The target was a bacterial DUF2190 domain-containing protein.

Target sequence: MNIPGLTTAKRAVGAVAPRRICVHGASDGLAAQAADGTALLIGISTDIPANDGQSFDVYRSGLAPVEYGGNVTRGNPLTADSLGRAIAATIPPAATTYIIGFAEESGVLGDIGSALIAPAVLPVSA

Starting nanobody: EVQLVESGGGLVQPGGSLRLSCAASGFTFSYYAMGWFRQAPGQEREFVALIIDGGGRTDYSDSARGRFTISRDNAKNTVYLQMNSLKPEDTGVYFCAASAANLARSESGYAYWGQGTQVTVSS

This is the structural model for those sequences.
């Protein structure tokens, strides 16, 4: 389910696949495909891939389609795997983990699910 | 073809200093965060320092903070690690790495890696 929300244009650093979780790049205006949940997750790419240096759109709010990287249950907090796919975050996490938001739909590896975009951090327990 | 080539490693006494360099090619250097990691024999590779473009913002591991300084020269496509007050626990192979992501502290956040340079701190 894709329900309109804030969308911003970014320039890709490296390739960005469709429906992948994104992070800020190293300078203003840049974004990259996430490689894990250890940096702030900013949004989800559209169904249009981007090559290095190309402009692309990032969904920053609302409900956005996202590729799942494993088993996801509706309501799970979602973080990124090594390919920028959404996976259920461990609660409590072993290390500080950023989430892109929460699963709207259950699914399995390779499914195009839906995420409510609500970026946040899950601190490691003391 | 992306290449990261470290240099400047060697043998040094405790309390000594070394300056590591990493020459980068094959990508737009100014668009990438650069980092240093290290690995002692039998240990996992651990984060040491990172620097992003845009004002030279940096972050350090607890063990490096106050002793090591990361810097970069975008005109030379080079990142540096100045290591002062070296201790035997600093011994290991030091790797240069590049990340498209802002502020990545884990090795999975780095797309490109050098081959490493050995640093040995012993009396």
């Amino acid at each position: 389910m894709n329900i309109p929300g804030l969308t911003t244009a970014k320039r890709a650093v490296g390739a960005v696949a469709p429906r992948r979780i994104c992070v800020h790049g190293a300078s203003d205006g840049l974004a990259a495909q996430a490689a894990d949940g250890t940096a702030l997750l900013i949004g989800i790419s559209t169904d249009i891939p981007a090559n290095d240096g190309q402009s692309f759109d990032v969904y920053r709010s609302g409900l956005a389609p996202v590729e799942y990287g494993g088993n996801v249950t509706r309501g799970n907090p979602l973080t990124a795997d090594s390919l920028g796919r959404a996976i259920a975050a461990t609660i409590p996490p072993a290390a500080t983990t950023y989430i892109i938001g929460f699963a709207e739909e259950s699914g399995v590896l390779g499914d195009i699910g839906s995420a409510l975009i609500a970026p946040a951090v899950l601190p490691v327990s003391a | 073809e992306v290449q990261l080539v470290e240099s400047g490693g060697g043998l040094v006494q405790p309390g000594g200093s070394l300056r590591l360099s990493c020459a980068a090619s094959g990508f737009t250097f100014s668009y990438y965060a650069m980092g240093w990691f290290r690995q002692a024999p039998g240990q996992e590779r651990e984060f040491v320092a990172l620097i992003i473009d845009g004002g030279g913002r940096t972050d350090y591991s607890d063990s490096a903070r106050g002793r090591f300084t990361i810097s970069r020269d975008n005109a030379k496509n080079t990142v540096y690690l100045q290591m002062n007050s070296l201790k035997p626990e600093d011994t290991g192979v030091y790797f240069c790495a590049a990340s498209a992501a802002n502020l990545a502290r884990s090795e999975s956040g780095y797309a490109y890696w050098g081959q490493g340079t050995q640093v040995t701190v012993s009396s």

Every structure and outcome here was computed by a prediction model, and none was measured in an assay.

The first step was Ala100→Leu in the nanobody's CDR3 (numbering runs sequentially along each chain), where the alanine rested against the target's Val13. The variant was expected to be a much weaker binder than its parent, the starting design. It could not be placed reliably on the target, perhaps because leucine needed more room than this spot offered.

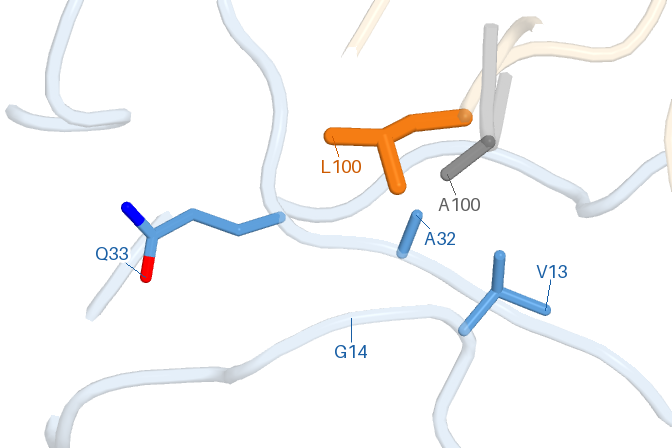
Ala100→Leu beside target Val13, Gly14 and Ala32, with the old side chain gray, the new one orange and target residues blue. Here and below, any dashes link polar atoms that lie close in one sampled model; a bond that most other predictions lack is treated as absent in the text.

Step 2 combined Ser30→Thr/Ala100→Ser/Ser106→Lys. Ser30 in CDR1 grazed target Ser27, Ala100 met target Val13, and Ser106 in CDR3 hydrogen-bonded to target Asp36 and Thr38. Together the swaps were expected to hurt badly. No dependable complex emerged. A hydroxyl beside the nonpolar valine or a long lysine in a serine's place could have been responsible, but their effects could not be separated.

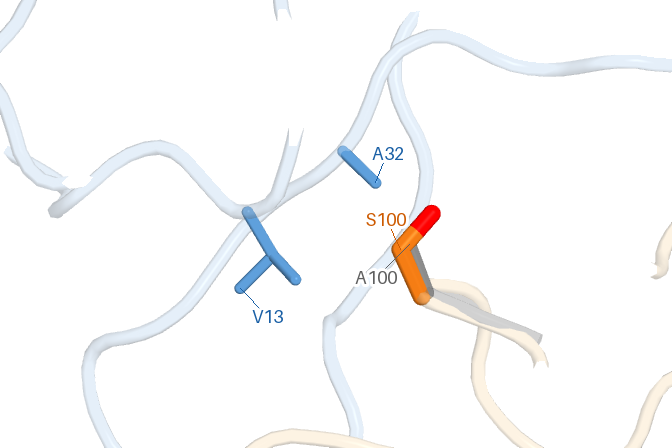
Ala100→Ser with target Val13 and Ala32.

Step 3 was Asn102→Leu in CDR3. The asparagine lay against target His24 and Gly25 and shared a backbone-to-backbone hydrogen bond with that histidine. By the model, this variant was less likely to bind. Its position on the target was uncertain. Leucine can make the same backbone bond, so the site may have preferred a polar side chain.

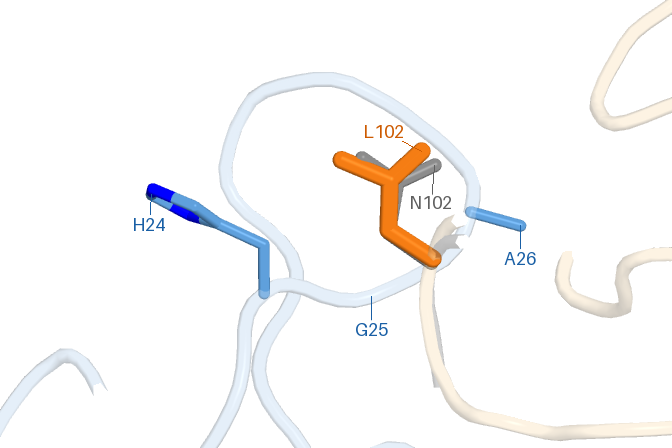
Asn102→Leu near target His24, Gly25 and Ala26.

Step 4, Ala33→Thr, changed a CDR1 residue that only brushed target Ala26. The swap was expected to help, and the variant became the parent. Threonine's own contact remained marginal, but the binder's Ile52 in CDR2 now settled against Ala26, suggesting an indirect benefit through the positioning of a neighboring loop.

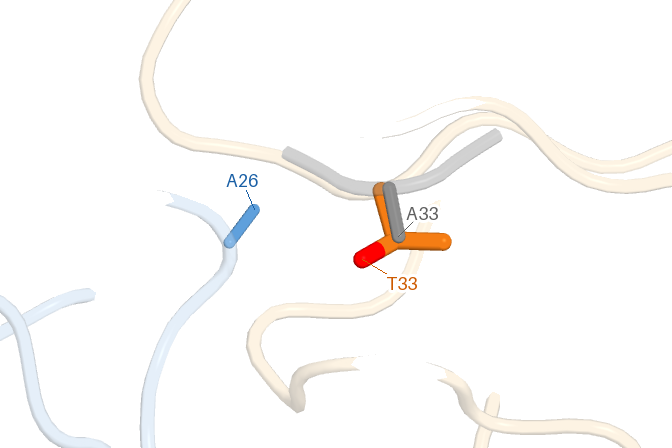
Ala33→Thr and target Ala26.

In step 5, Ile52→Ala shortened the CDR2 side chain that leaned on target Ala26. A much weaker binder than the Thr33 parent was expected. The model found no convincing arrangement for it, so this parent may have depended on the isoleucine's nonpolar contact.

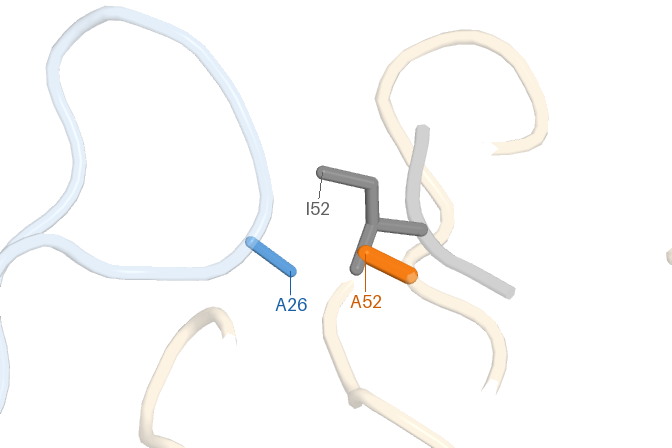
Ile52→Ala beside target Ala26.

Step 6 tried Thr33→Val, at the residue still just within reach of target Ala26. This was expected to hurt, and threonine stayed. Valine skimmed Ala26 in the same way, while the binder's Ser106 lost its hydrogen bond to target Thr38. Valine resembles threonine in shape but lacks its hydroxyl, which may therefore have mattered, although the local contacts did not show how.

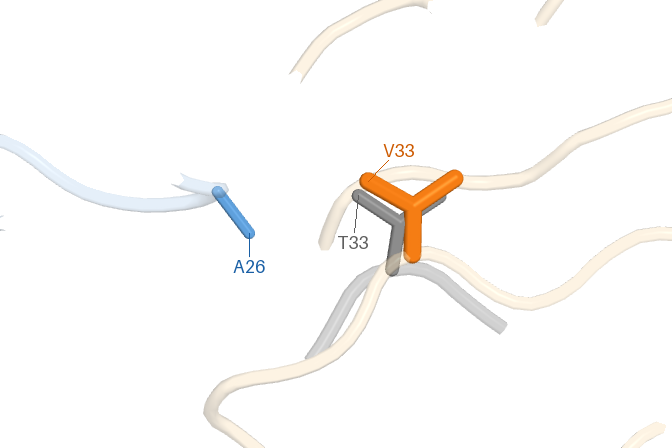
Thr33→Val next to target Ala26.

Step 7 brought Ala100→Pro/Asn102→Glu/Ser106→Asn into CDR3. In the parent, Ala100 touched target Val13, Asn102 engaged target His24 and Gly25, and Ser106 hydrogen-bonded to target Asp36 and Thr38. The combination was more likely to bind, by the model, and all three swaps were carried forward.

Pro100 reached target Ala32 as well as Val13. Glu102 kept the asparagine's contacts and extended to target Ala26, whose backbone gained a hydrogen bond from Arg57 in the binder's CDR2. Asn106 gave up the serine's bonds and made only glancing contact. Proline may have stiffened the loop while adding compact nonpolar surface, but this step alone could not assign credit.

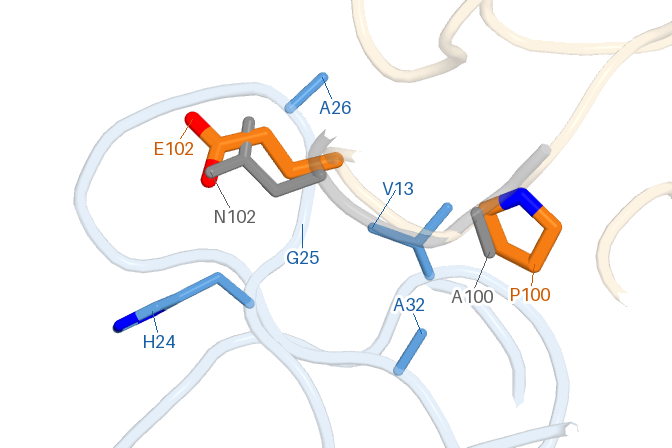
Ala100→Pro/Asn102→Glu among target Val13, His24, Gly25, Ala26 and Ala32.

Step 8, Glu102→Asn, reverted only the residue spanning target His24, Gly25 and Ala26. The result was expected to be a weaker binder than the new parent. The backbone bond to His24 survived, but position 102 no longer reached Ala26 and the binder's Arg57 lost its bond there, although Asn106 drew closer to target Thr38. This isolated a contribution from glutamate, plausibly through its greater length, since no salt bridge was seen.

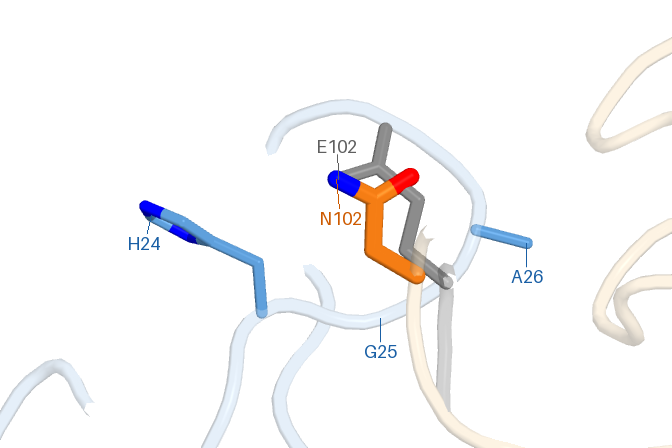
Glu102→Asn alongside target His24, Gly25 and Ala26.

Step 9 was Tyr31→Gln in CDR1, where the tyrosine lay across target Arg11, Val13 and Leu30. By the model, binding was about as likely as before, and the parent was retained. Glutamine held on to Leu30 alone, so the ring's broader coverage seemed dispensable.

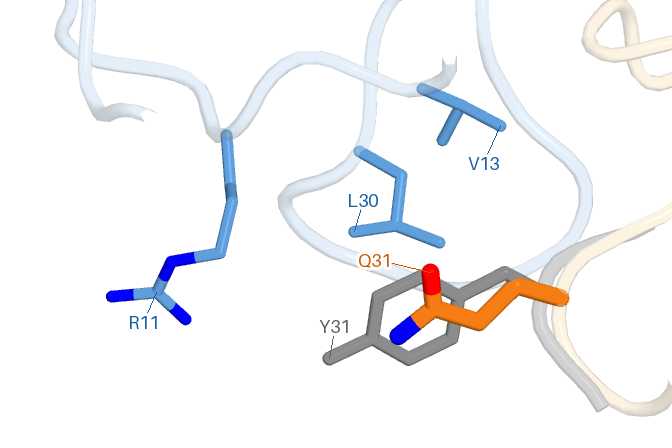
Tyr31→Gln with target Arg11, Val13 and Leu30.

Step 10 spread Tyr31→Leu/Asp53→Asn/Gly109→Lys over all three CDRs. Tyr31 covered target Arg11, Val13 and Leu30, while Asp53 made faint contact with target Ala26, as did Gly109 with target Ala35 and Asp36. The set was expected to hurt severely.

Leu31 kept the tyrosine's partners, Asn53 hydrogen-bonded to target Ser27, and Lys109 formed a salt bridge with target Asp36 and a hydrogen bond to Thr38. The binder's Thr28 and Tyr32 also bonded to target Asp52. However, its Ile52 and Arg57 let go of target Ala26, and Glu102 lost the backbone bond to target His24. The new polar contacts apparently could not make up for a loosened hold on that stretch, though no single swap could be blamed.

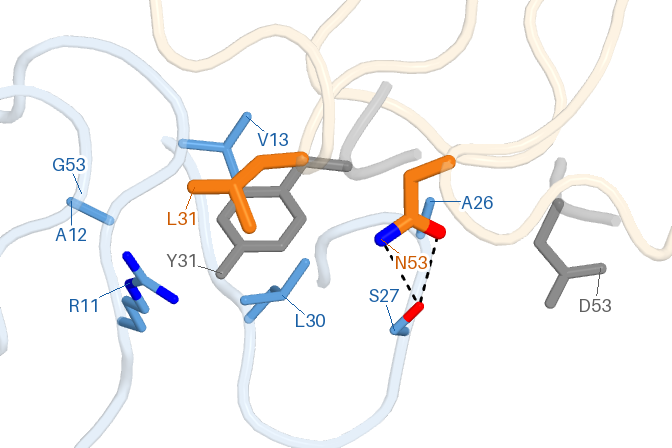
Tyr31→Leu/Asp53→Asn near target Arg11, Val13, Ala26, Ser27 and Leu30.

In step 11, Tyr32→Phe/Arg57→Met/Asn106→Ser replaced a CDR1 tyrosine resting on target Val13, the arginine bonded to target Ala26, and an asparagine at the fringe of target Asp36 and Thr38. The model made this variant far less likely to bind and gave no trustworthy placement. Removing hydrogen-bonding groups at 32 and 57 was one possible cause, but the swaps were confounded.

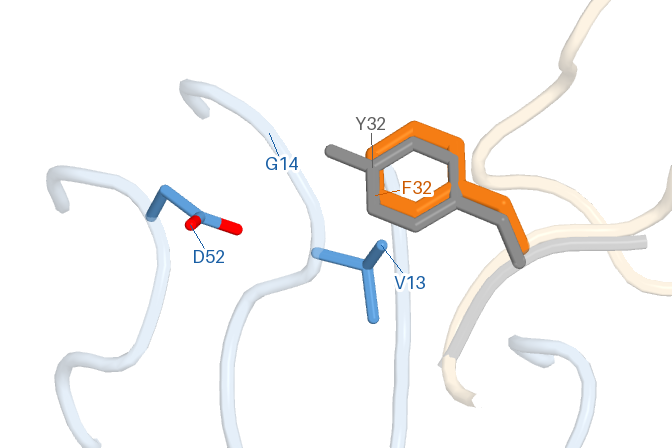
Tyr32→Phe with target Val13, Gly14 and Asp52.

Step 12, Tyr32→Leu, altered just the tyrosine against target Val13. This was expected to give a much weaker binder. The predicted complex was too uncertain to read, but the result suggested that hydrophobicity alone could not substitute for tyrosine's flat ring or its hydroxyl.

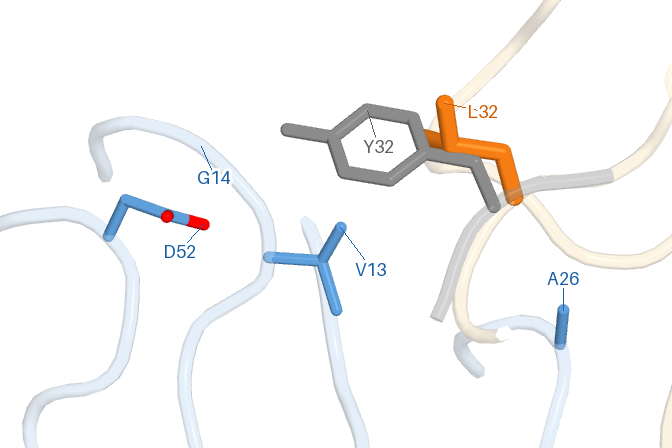
Tyr32→Leu amid target Val13, Gly14, Ala26 and Asp52.

Step 13 was Ile52→Leu, at the CDR2 contact with target Ala26. It was expected to hurt greatly. Leucine still met Ala26, but the binder's Arg57 and Glu102 both lost their interactions with that residue. Moving the side chain's branch point may have crowded these neighbors.

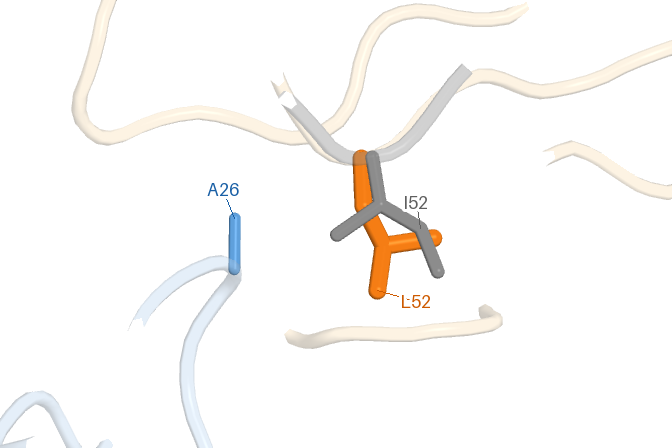
Ile52→Leu beside target Ala26.

Step 14 repeated Ile52→Ala, again trimming the side chain against target Ala26, now in the parent carrying Pro100, Glu102 and Asn106. It was expected to make little difference, and isoleucine was kept. Alanine still contacted Ala26, although Arg57's hydrogen bond disappeared, so losing that bond could hardly explain the leucine result by itself. The contrast with step 5 suggested that the altered CDR3 had reduced the need for a large side chain at 52.

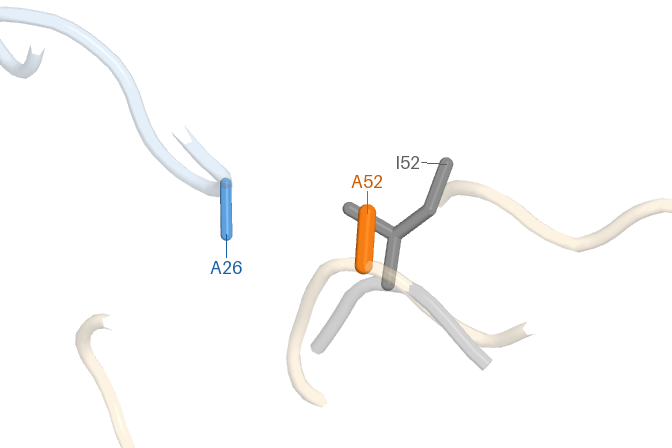
Ile52→Ala and target Ala26.

Step 15, Ile52→Asp, put a negative charge where isoleucine met target Ala26. Binding became far less likely, by the model, and no clear binding geometry was found. Aspartate would probably have had to shed water beside the alanine's methyl group, with little in return.

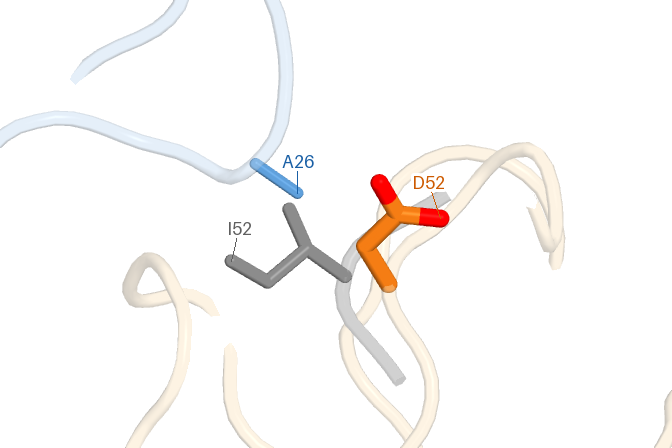
Ile52→Asp next to target Ala26.

Step 16 made the swap Ser108→Tyr in CDR3, where the serine hydrogen-bonded to target Asp36. The variant was expected to be a far weaker binder and could not be positioned with confidence. Tyrosine also has a hydroxyl, but carries it beyond a bulky ring, probably too far out to preserve the bond.

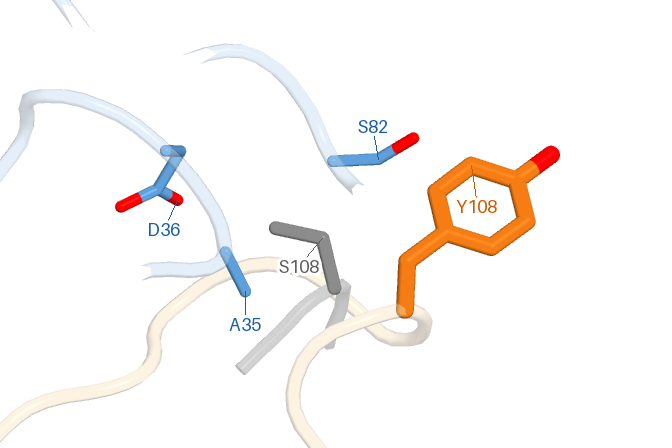
Ser108→Tyr with target Ala35, Asp36 and Ser82.

Step 17 joined Tyr32→Met/Asp53→Leu/Ala101→Trp. Tyr32 sat against target Val13, Asp53 grazed target Ala26, and Ala101 in CDR3 lightly touched target Val23, His24, Gly25 and Ala32. These swaps were expected to hurt a great deal, and the model left the complex unresolved. Tryptophan may have overfilled the alanine's niche, although losing Tyr32 had already been costly on its own.

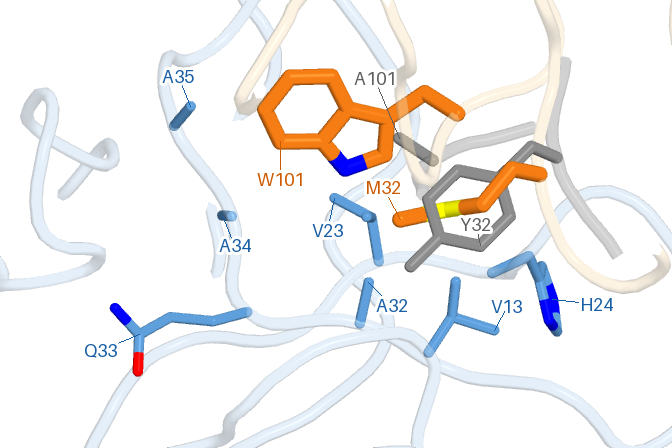
Tyr32→Met/Ala101→Trp among target Val13, Val23, His24 and Ala32.

Step 18 was Leu103→Ile, at a CDR3 residue that scarcely reached target Ala39. A stronger binder was expected, and the swap was kept. Isoleucine nestled against Ala39, probably because branching closer to the backbone put its nonpolar surface within better reach of that small side chain.

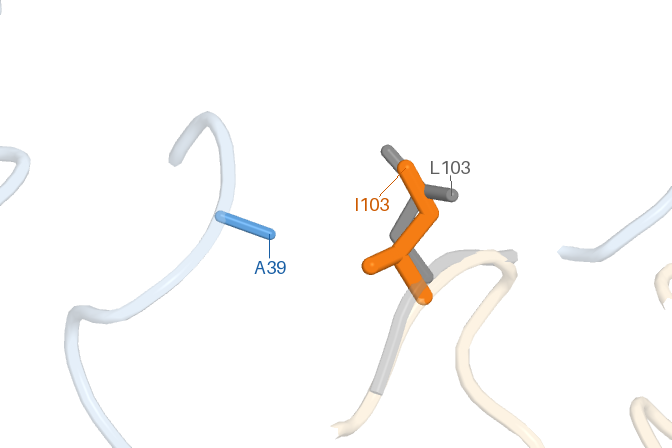
Leu103→Ile beside target Ala39.

The best design overall carried Ala33→Thr/Ala100→Pro/Asn102→Glu/Leu103→Ile/Ser106→Asn. It was expected to be a much stronger binder than the start, with moderate confidence in its predicted interface.

Its sequence: EVQLVESGGGLVQPGGSLRLSCAASGFTFSYYTMGWFRQAPGQEREFVALIIDGGGRTDYSDSARGRFTISRDNAKNTVYLQMNSLKPEDTGVYFCAASPAEIARNESGYAYWGQGTQVTVSS

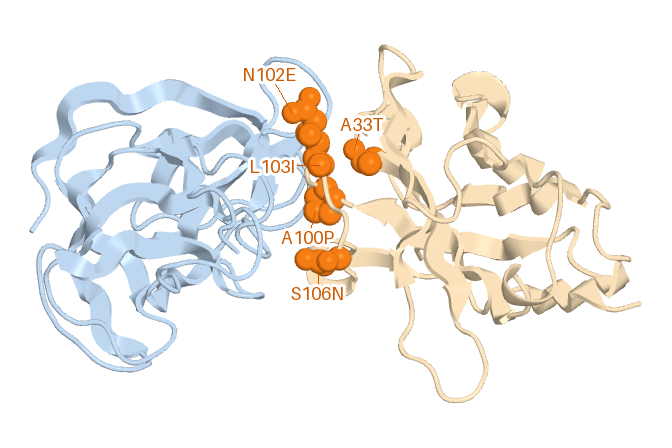
The whole final complex, with the target pale blue, the binder pale orange and side chains that differ from the start as orange spheres.

The predictions favored a binder fitted closely to the target's His24–Ala26 stretch and to the nonpolar surface around Val13. Binder position 102 did best as glutamate, bonding backbone to backbone with target His24 while reaching Ala26. Isoleucine suited 52 against that same alanine, apparently supported by threonine at 33. Target Val13 was covered by the binder's Tyr32 and a compact residue at 100, though proline there was never tested alone. Isoleucine at 103 met target Ala39, and a small serine at 108 hydrogen-bonded to target Asp36 and the backbone of Ala35. The binder's Tyr31 spanned target Arg11, Val13 and Leu30 but could give way to glutamine.

The predictions disfavored bulk at binder positions 100 and 108, leucine at 32, 52 or 102, valine at 33 and aspartate at 52, and tolerated alanine at 52 only after CDR3 had changed. They also argued against adding polar contacts elsewhere at the price of the hold on target His24 and Ala26.